# Fitting a minibinder to muconolactone Delta-isomerase

This site on muconolactone Delta-isomerase from Acinetobacter baylyi mixes hydrophobic side chains with charges and amides on a largely helical surface. A binder must cover the greasy parts while leaving polar groups either water or a partner. All structures and binding effects here come from evaluating computer-built complexes, not from measurement.

Target sequence: MLFQVRMDVHLPVSMPTDQANQIKSVEKAYSQELQRQGKWRHIWRITGQYSNISIFDVESNEELHTILQGLPLYPYMKIEVMALNRHPSSVRDDDS

Starting 91-residue minibinder: SVASLRSIVKIKLGALRRALRILADSPEAEEEIEEMKEMVEEASEEELQEMWEAAREALLELAMGGNIEEVIEKLYERFKEIVKEGAEAHQ

Structure prediction before any mutation:
């Protein structure tokens, strides 16, 4: 099942640099593992913002929720989710 | 499903391995991760639920500034305890 997810990240300005860097390193490791396993199909920077648009390929909305709640940056995120279906005009196999 | 839960726990262990390579260089900790992956392959559904909770907490502790080698060692000891308790629960 495909989901589009927008994540907007707002770290406190007062967060120490070392703490922020460690959270980001663990986030990157988790995101990269999910990408290698095919769960996190795409991730794009929203230009000019600490935000992304991503495509997830997961078995259910419950799996997506579990993945998102497991993100180290989750407490600092505003998350928007849009469930996707294959469009009848689609010709690409990866639009499913 | 049990297969889905097993896959999620393995993903968390893979994330720990990636984090280990970023934050340190410890062959001992990499071996412990490999042993944990083997335990996950043979775990019951009840054991997997406990392993999932432990692995989730380990990633959070690491993200909040925990030492990667200590986090992995603590998780490894917890996995061994889960397997031992699973074997003892059948009486």
């Amino acid at each position: 099942m495909l989901f589009q997810v927008r994540m907007d990240v707002h770290l406190p300005v007062s967060m120490p640099t070392d703490q922020a860097n460690q959270i980001k390193s663990v986030e990157k490791a988790y995101s990269q593992e999910l990408q290698r396993q095919g769960k996190w199909r795409h991730i794009w920077r929203i230009t000019g913002q600490y935000s992304n648009i991503s495509i997830f390929d997961v078995e259910s909305n419950e799996e997506l929720h579990t993945i998102l709640q497991g993100l180290p940056l989750y407490p600092y995120m505003k998350i928007e989710v849009m469930a996707l279906n294959r469009h009848p005009s689609s010709v690409r196999d990866d639009d499913s | 499903s049990v297969a889905s839960l097993r896959s999620i726990v393995k993903i968390k262990l893979g994330a720990l391995r990636r984090a280990l390579r970023i934050l340190a260089d410890s062959p001992e900790a990499e071996e412990e991760i490999e042993e944990m992956k083997e335990m996950v392959e043979e775990a019951s559904e009840e054991e997997l639920q406990e392993m999932w909770e432990a692995a989730r907490e380990a990633l959070l502790e690491l993200a909040m500034g925990g030492n990667i080698e200590e986090v992995i060692e603590k998780l490894y000891e917890r996995f061994k305890e889960i397997v031992k308790e699973g074997a003892e629960a059948h009486q």

Each round makes substitutions in the template, the best binder so far.

## The middle of helix 1 and the end of helix 3

Round 1 changes arginine 18 to tyrosine and glycine 65 to leucine, and predicted binding is greatly reduced. Tyrosine still touches target Ala29 but gives up arginine's salt bridge to Glu33. The loop leucine reaches target Asp18, Gln19 and Gln22, while binder Gly66 loses its backbone hydrogen bond to Gln22. Either loss could matter.

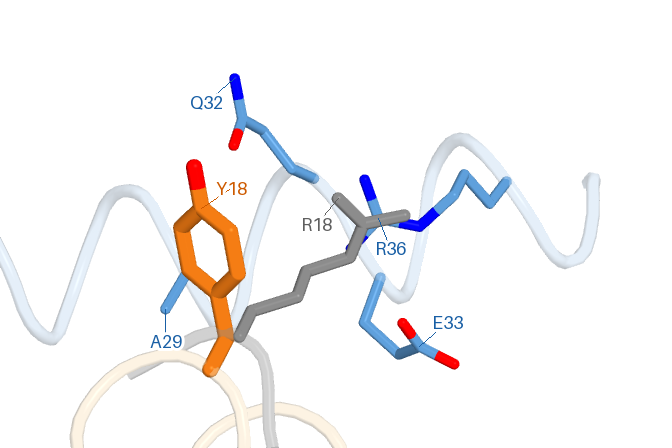
Arginine 18 to tyrosine, with the old side chain gray, the new one orange, and target Ala29, Gln32, Glu33 and Arg36 blue. The close-ups each come from a single predicted structure, whose polar contacts are dashed; only those that persist from model to model count as bonds in the text.

Round 2 changes arginine 18 to valine and methionine 64 to histidine, giving a far poorer predicted binder. Valine also forfeits the salt bridge, and histidine only grazes the target, apparently offering little compensation.

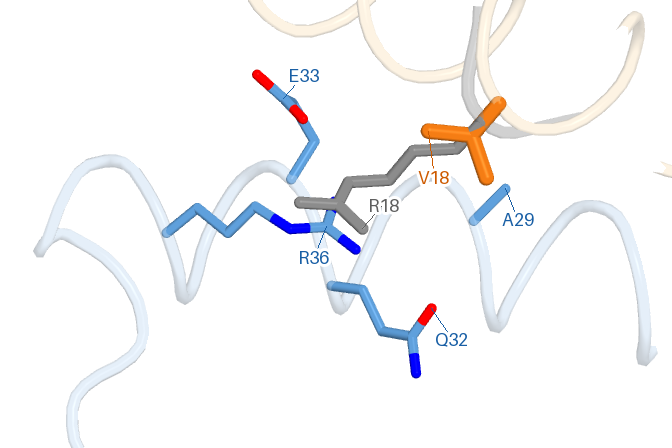
Arginine 18 to valine, beside target Ala29, Gln32, Glu33 and Arg36.

Round 3, alanine 15 to aspartate with glycine 65 to histidine, is predicted to be severely damaging. Alanine rests against target Tyr30, whereas the variant cannot be placed reliably. Burying a carboxylate there may be costly, though the loop substitution could also contribute.

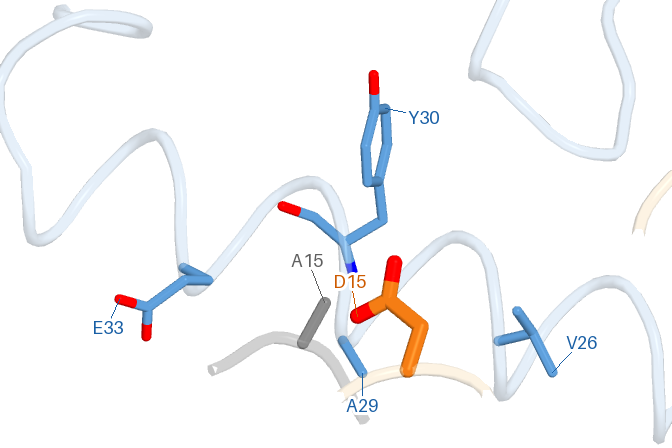
Alanine 15 to aspartate, near target Val26, Ala29, Tyr30 and Glu33.

Round 4 changes alanine 19 to leucine and leucine 62 to isoleucine; the pair outperforms the start in silico and becomes the template. Where alanine scarcely reaches target Ala29, leucine covers it and Val26. Position 62 stays against Val26, though its backbone hydrogen bond to target Gln22 is absent in this model. Fuller hydrophobic burial plausibly helps, as may new hydrogen bonds from binder Ser1 and Ser4 to target Glu59 and Glu63. Binder Arg18 loses its salt bridge, which therefore appears dispensable here.

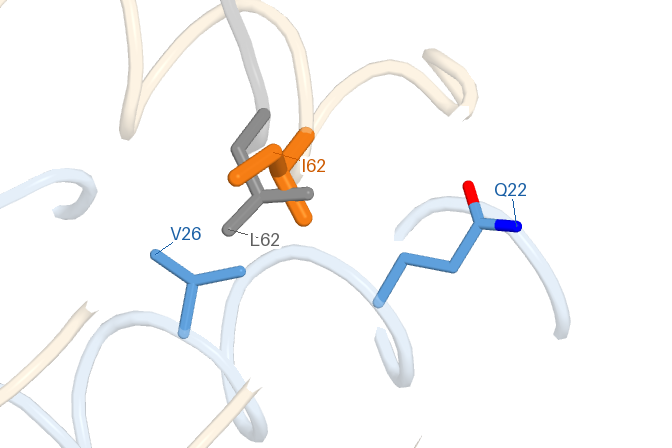
Leucine 62 to isoleucine, beside target Gln22 and Val26.

In round 5, glycine 14 to alanine with leucine 75 to alanine is predicted to be neutral, and the template stays. The added methyl at 14 firms up a marginal contact with target Glu33, while position 75, in helix 4, has no lasting target contact in either form.

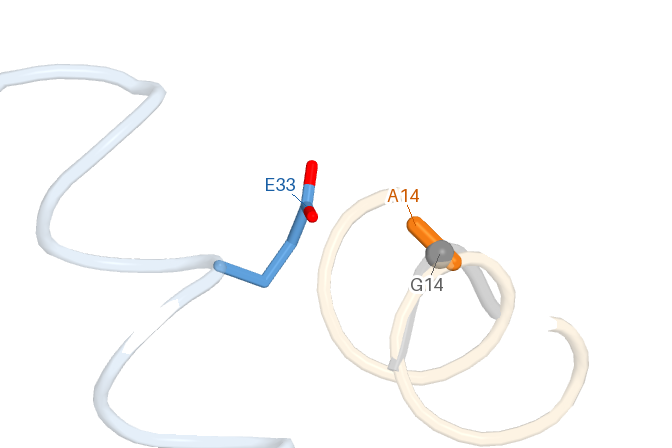
Glycine 14 to alanine, beside target Glu33.

Round 6 pairs glycine 14 to alanine with arginine 18 to glutamate. Predicted binding is slightly improved, and both are carried forward. Alanine again meets target Glu33. Glutamate drops arginine's hydrogen bond to target Gln32 and finds no steady partner, but it removes a positive charge near target Arg36. Eased repulsion may help, although removing that charge is not enough in rounds 1 and 2.

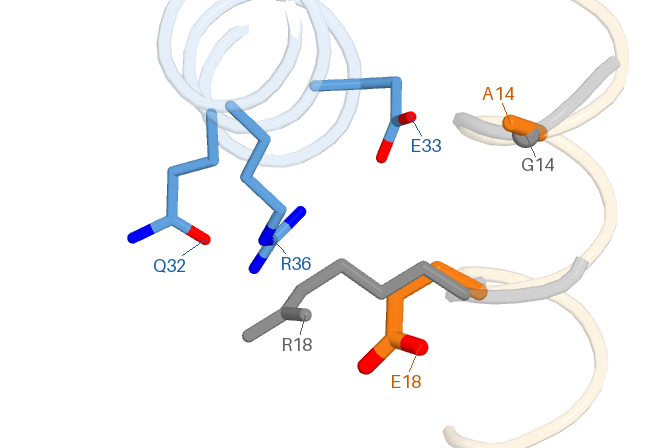
Arginine 18 to glutamate and glycine 14 to alanine, near target Gln32, Glu33 and Arg36.

Round 7, alanine 15 to lysine with isoleucine 62 to alanine, is predicted to be strongly deleterious. In the template, position 15 fits against target Ala29 and Tyr30, and 62 against Val26; the variant has no dependable binding geometry. Lysine probably crowds a tight spot, while alanine may leave hydrophobic surface uncovered.

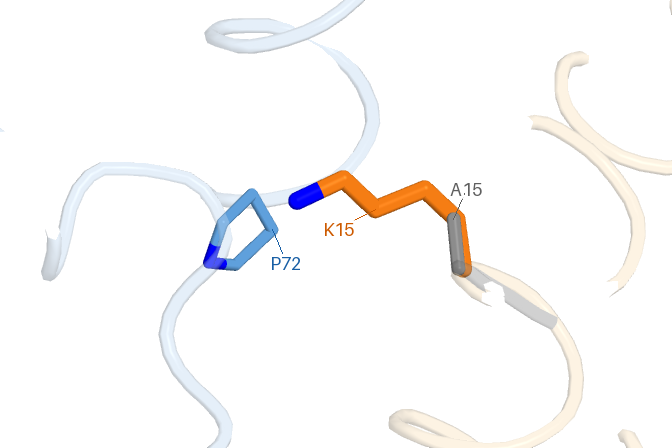
Alanine 15 to lysine, with the old binder laid onto the new pose near target Pro72.

## Along helix 1 from the amino terminus

Round 8 changes serine 1 to arginine and isoleucine 11 to phenylalanine, and the variant underperforms badly in silico. Arginine loses serine's hydrogen bonds to target Glu59. Phenylalanine retains contact with target Glu33, Leu34, Gln37 and Lys39 but loses Tyr30, suggesting that a flat ring fits less well than a branched chain.

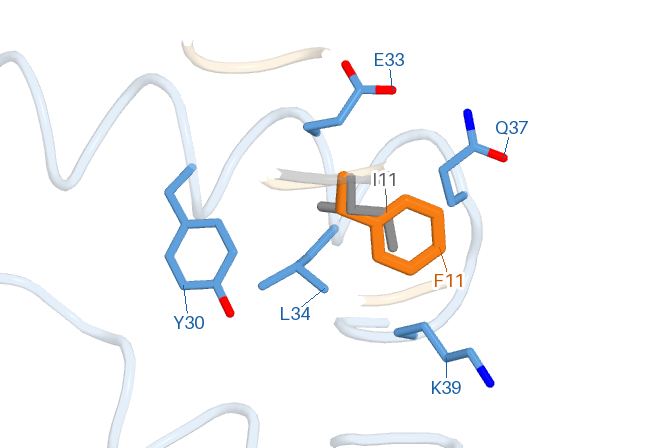
Isoleucine 11 to phenylalanine, among target Tyr30, Glu33, Leu34, Gln37 and Lys39.

Round 9 changes serine 1 to tyrosine and serine 4 to tyrosine. Predicted binding is essentially unchanged, and neither is kept. The serines' hydrogen bonds to target Glu59 and Glu63 disappear, but the ring at 4 lies against target Glu63 and Thr66, perhaps offsetting the loss.

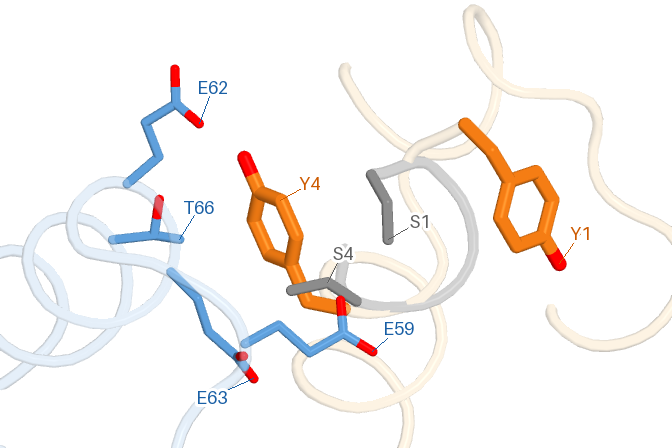
Serines 1 and 4 to tyrosine, near target Glu59, Glu62, Glu63 and Thr66.

Round 10, alanine 14 to arginine with glutamate 31 to lysine, yields a much poorer predicted binder. In the template, position 14 touches target Glu33 and position 31, in helix 2, has no stable target contact. The variant is considerably more positive, but its placement is too uncertain for contacts to explain the result.

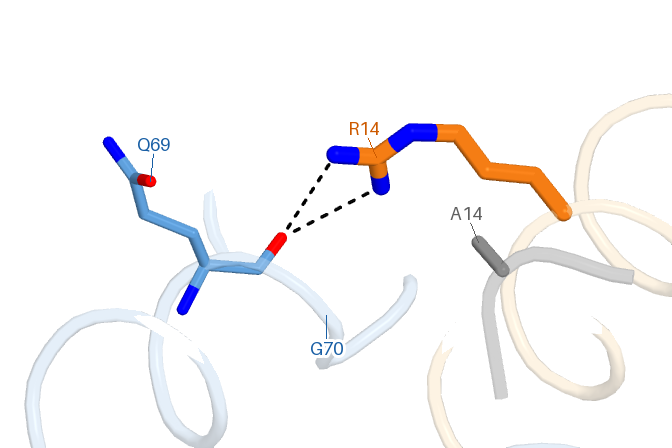
Alanine 14 to arginine, with the old binder laid onto the new pose near target Gln69 and Gly70.

Round 11 changes serine 4 to arginine and serine 7 to glutamine, sharply reducing predicted binding. Arginine trades a hydrogen bond with target Glu63 for a salt bridge with Glu59, and glutamine turns a faint contact with target Lys39 into a hydrogen bond. Binder Ser1 loses its hold on Glu59. These contacts do not readily explain so large a drop, though exposed polar pairs often barely repay the cost of shedding water.

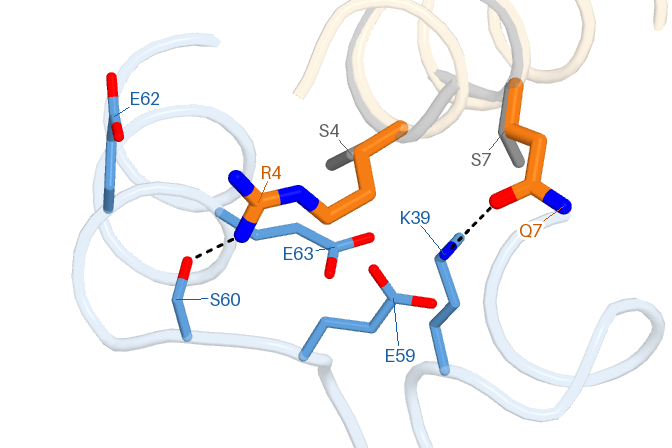
Serine 4 to arginine and serine 7 to glutamine, near target Lys39, Glu59, Ser60 and Glu63.

## The face shared by helices 1 and 3

In round 12, leucine 19 to valine with isoleucine 62 to leucine is predicted to be deleterious. Valine loses target Val26 and only brushes Ala29, while position 62 keeps its contacts with target Gln22 and Val26. Together with round 4, this suggests that reach at 19 matters, although neither round isolates it.

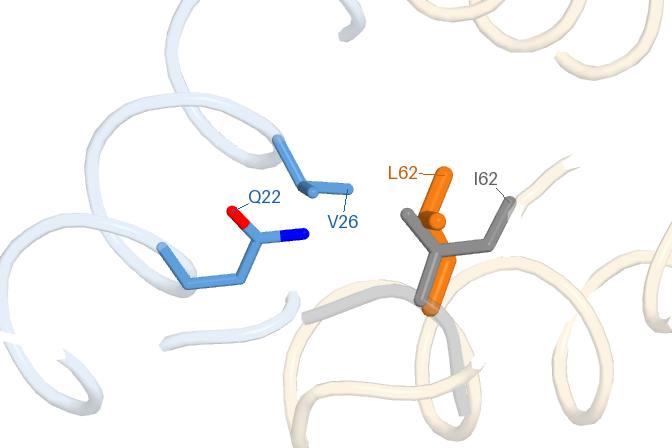
Isoleucine 62 to leucine, beside target Gln22 and Val26.

Round 13 changes isoleucine 8 to arginine and tryptophan 52 to leucine, and is predicted to be highly damaging. The template's isoleucine lies on target Glu63, Thr66 and Ile67, and its tryptophan on Thr66 and Gln69. No trustworthy arrangement emerges for the variant, possibly because this packed patch gains a charge and loses a broad ring.

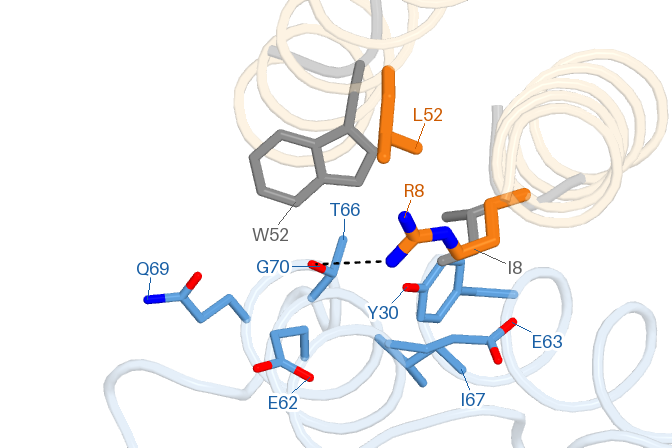
Isoleucine 8 to arginine and tryptophan 52 to leucine, near target Glu63, Thr66, Ile67 and Gln69.

Round 14, serine 4 to histidine with leucine 59 to valine, underperforms by a wide margin in silico. Position 4 switches its hydrogen bond from target Glu63 to Glu59, which binder Ser1 releases. The shorter valine barely reaches target Val26, where leucine sits snugly, and binder Ala15 loses target Ala29. Looser central packing is a plausible cause.

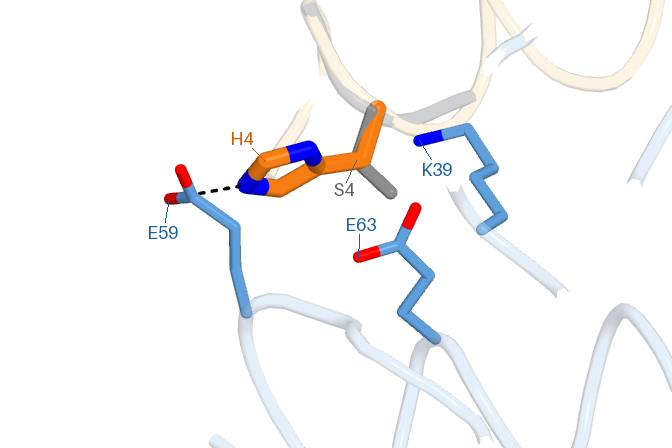
Serine 4 to histidine, near target Lys39, Glu59 and Glu63.

Round 15 changes lysine 12 to glutamine and leucine 23 to glutamate. The pair is predicted to be strongly beneficial and becomes the template. Lysine lies on target Tyr30 and hydrogen-bonds to the Gly70 backbone, whereas glutamine merely skims Tyr30. Position 23, previously without a steady partner, now hydrogen-bonds to target Gln22. The gain may reflect that bond, relief from partly burying lysine's charge, or both.

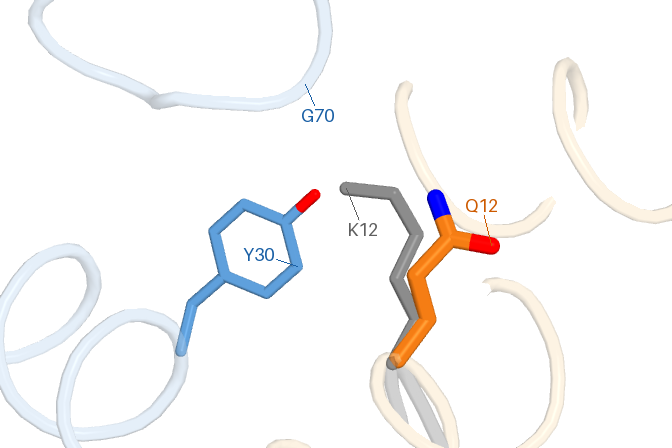
Lysine 12 to glutamine, near target Tyr30 and Gly70.

## The polar rim and the patch around target Thr66

Round 16, alanine 14 to arginine with glutamate 88 to lysine, is predicted to be tolerated without gain, so the template stays. Arginine keeps alanine's contact with target Glu33, adding a salt bridge to it and a hydrogen bond to target Gln37. Position 88 has no persistent target contact before or after.

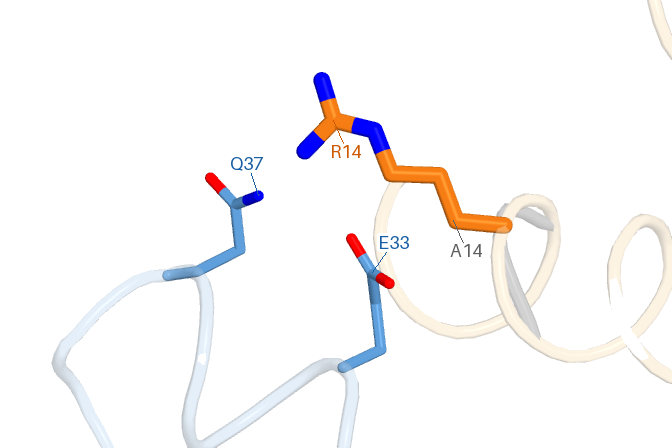
Alanine 14 to arginine, beside target Glu33 and Gln37.

Round 17 combines serine 1 to asparagine with alanine 14 to arginine. Predicted binding is about unchanged, and neither is adopted. Arginine makes the same new contacts, while asparagine loses serine's bonds to target Glu59. This tolerance suggests that the drop in round 10 involves the lysine at 31 or the earlier template.

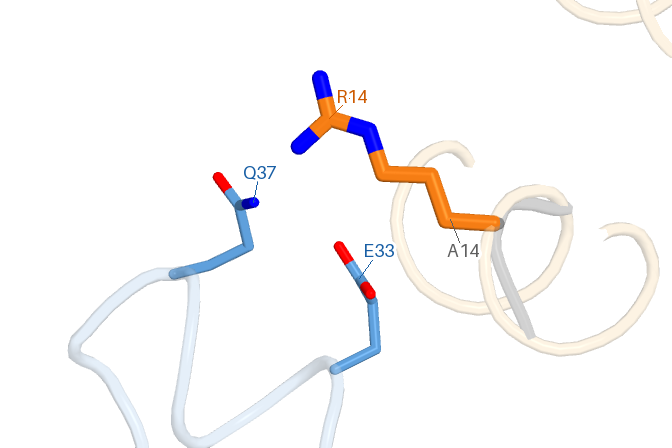
Alanine 14 to arginine, with target Glu33 and Gln37.

Round 18 changes isoleucine 8 to tyrosine and tryptophan 52 to leucine, producing a far poorer predicted binder. Tyrosine hydrogen-bonds to target Glu63 but loses Thr66, while leucine hardly reaches Thr66 and loses target Gln69. Binder Ser1 and Ser4 also lose their original hydrogen bonds. As in round 13, uncovering this patch may be costly, but the substitutions cannot be separated.

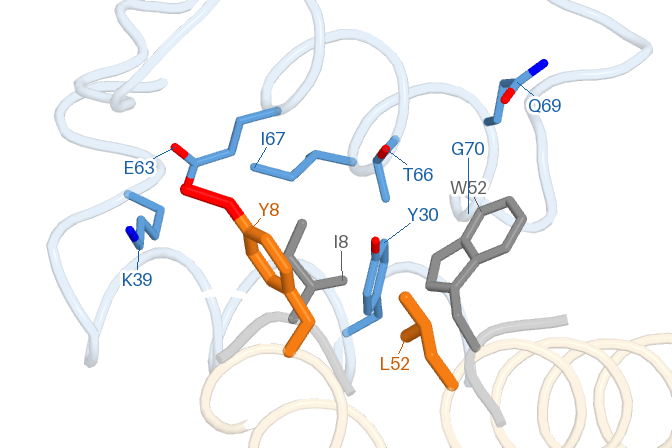
Isoleucine 8 to tyrosine and tryptophan 52 to leucine, near target Glu63, Thr66, Ile67 and Gln69.

## What the target wants from a binder

The best design carries the substitutions from rounds 4, 6 and 15: Gln12, Ala14, Glu18, Leu19, Glu23 and Ile62. It is a far better predicted binder than the start, with a confidently modelled interface.

Its sequence: SVASLRSIVKIQLAALRELLRIEADSPEAEEEIEEMKEMVEEASEEELQEMWEAAREALLEIAMGGNIEEVIEKLYERFKEIVKEGAEAHQ

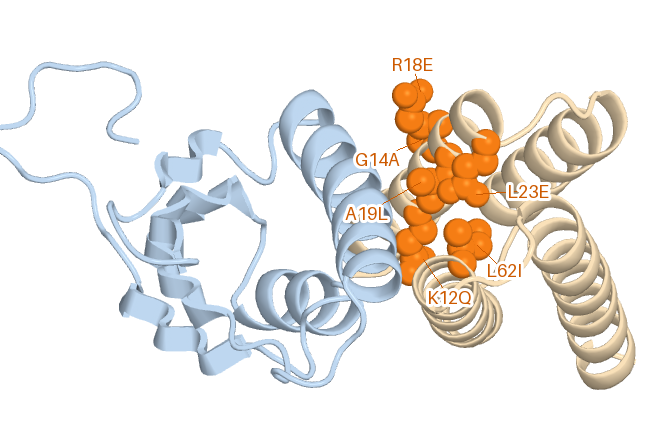
The whole final complex, with the target pale blue, the binder pale orange, and side chains that differ from the start as orange spheres.

The predictions favor a hydrophobic face on helices 1 and 3, although paired substitutions make each position's role an inference. Binder Ile8 and the broad Trp52 cover the patch around target Thr66, while branched Ile11 and small Ala15 meet target Tyr30. Binder Leu19, Leu59, Ile62 and Ala63 surround target Val26.

Around this face, they favor a neutral amide at binder position 12, glutamates at 18 and 23, and serines at 1 and 4 facing the target's glutamates, though a tyrosine pair is tolerated there. Position 14 accepts alanine or, in the final template, arginine.

They disfavor designs that put charge at 8 or 15, aromatic rings at 8 or 11, arginine or histidine at 4, or smaller side chains at 19, 52, 59 or 62. An added salt bridge is no guarantee of better predicted binding.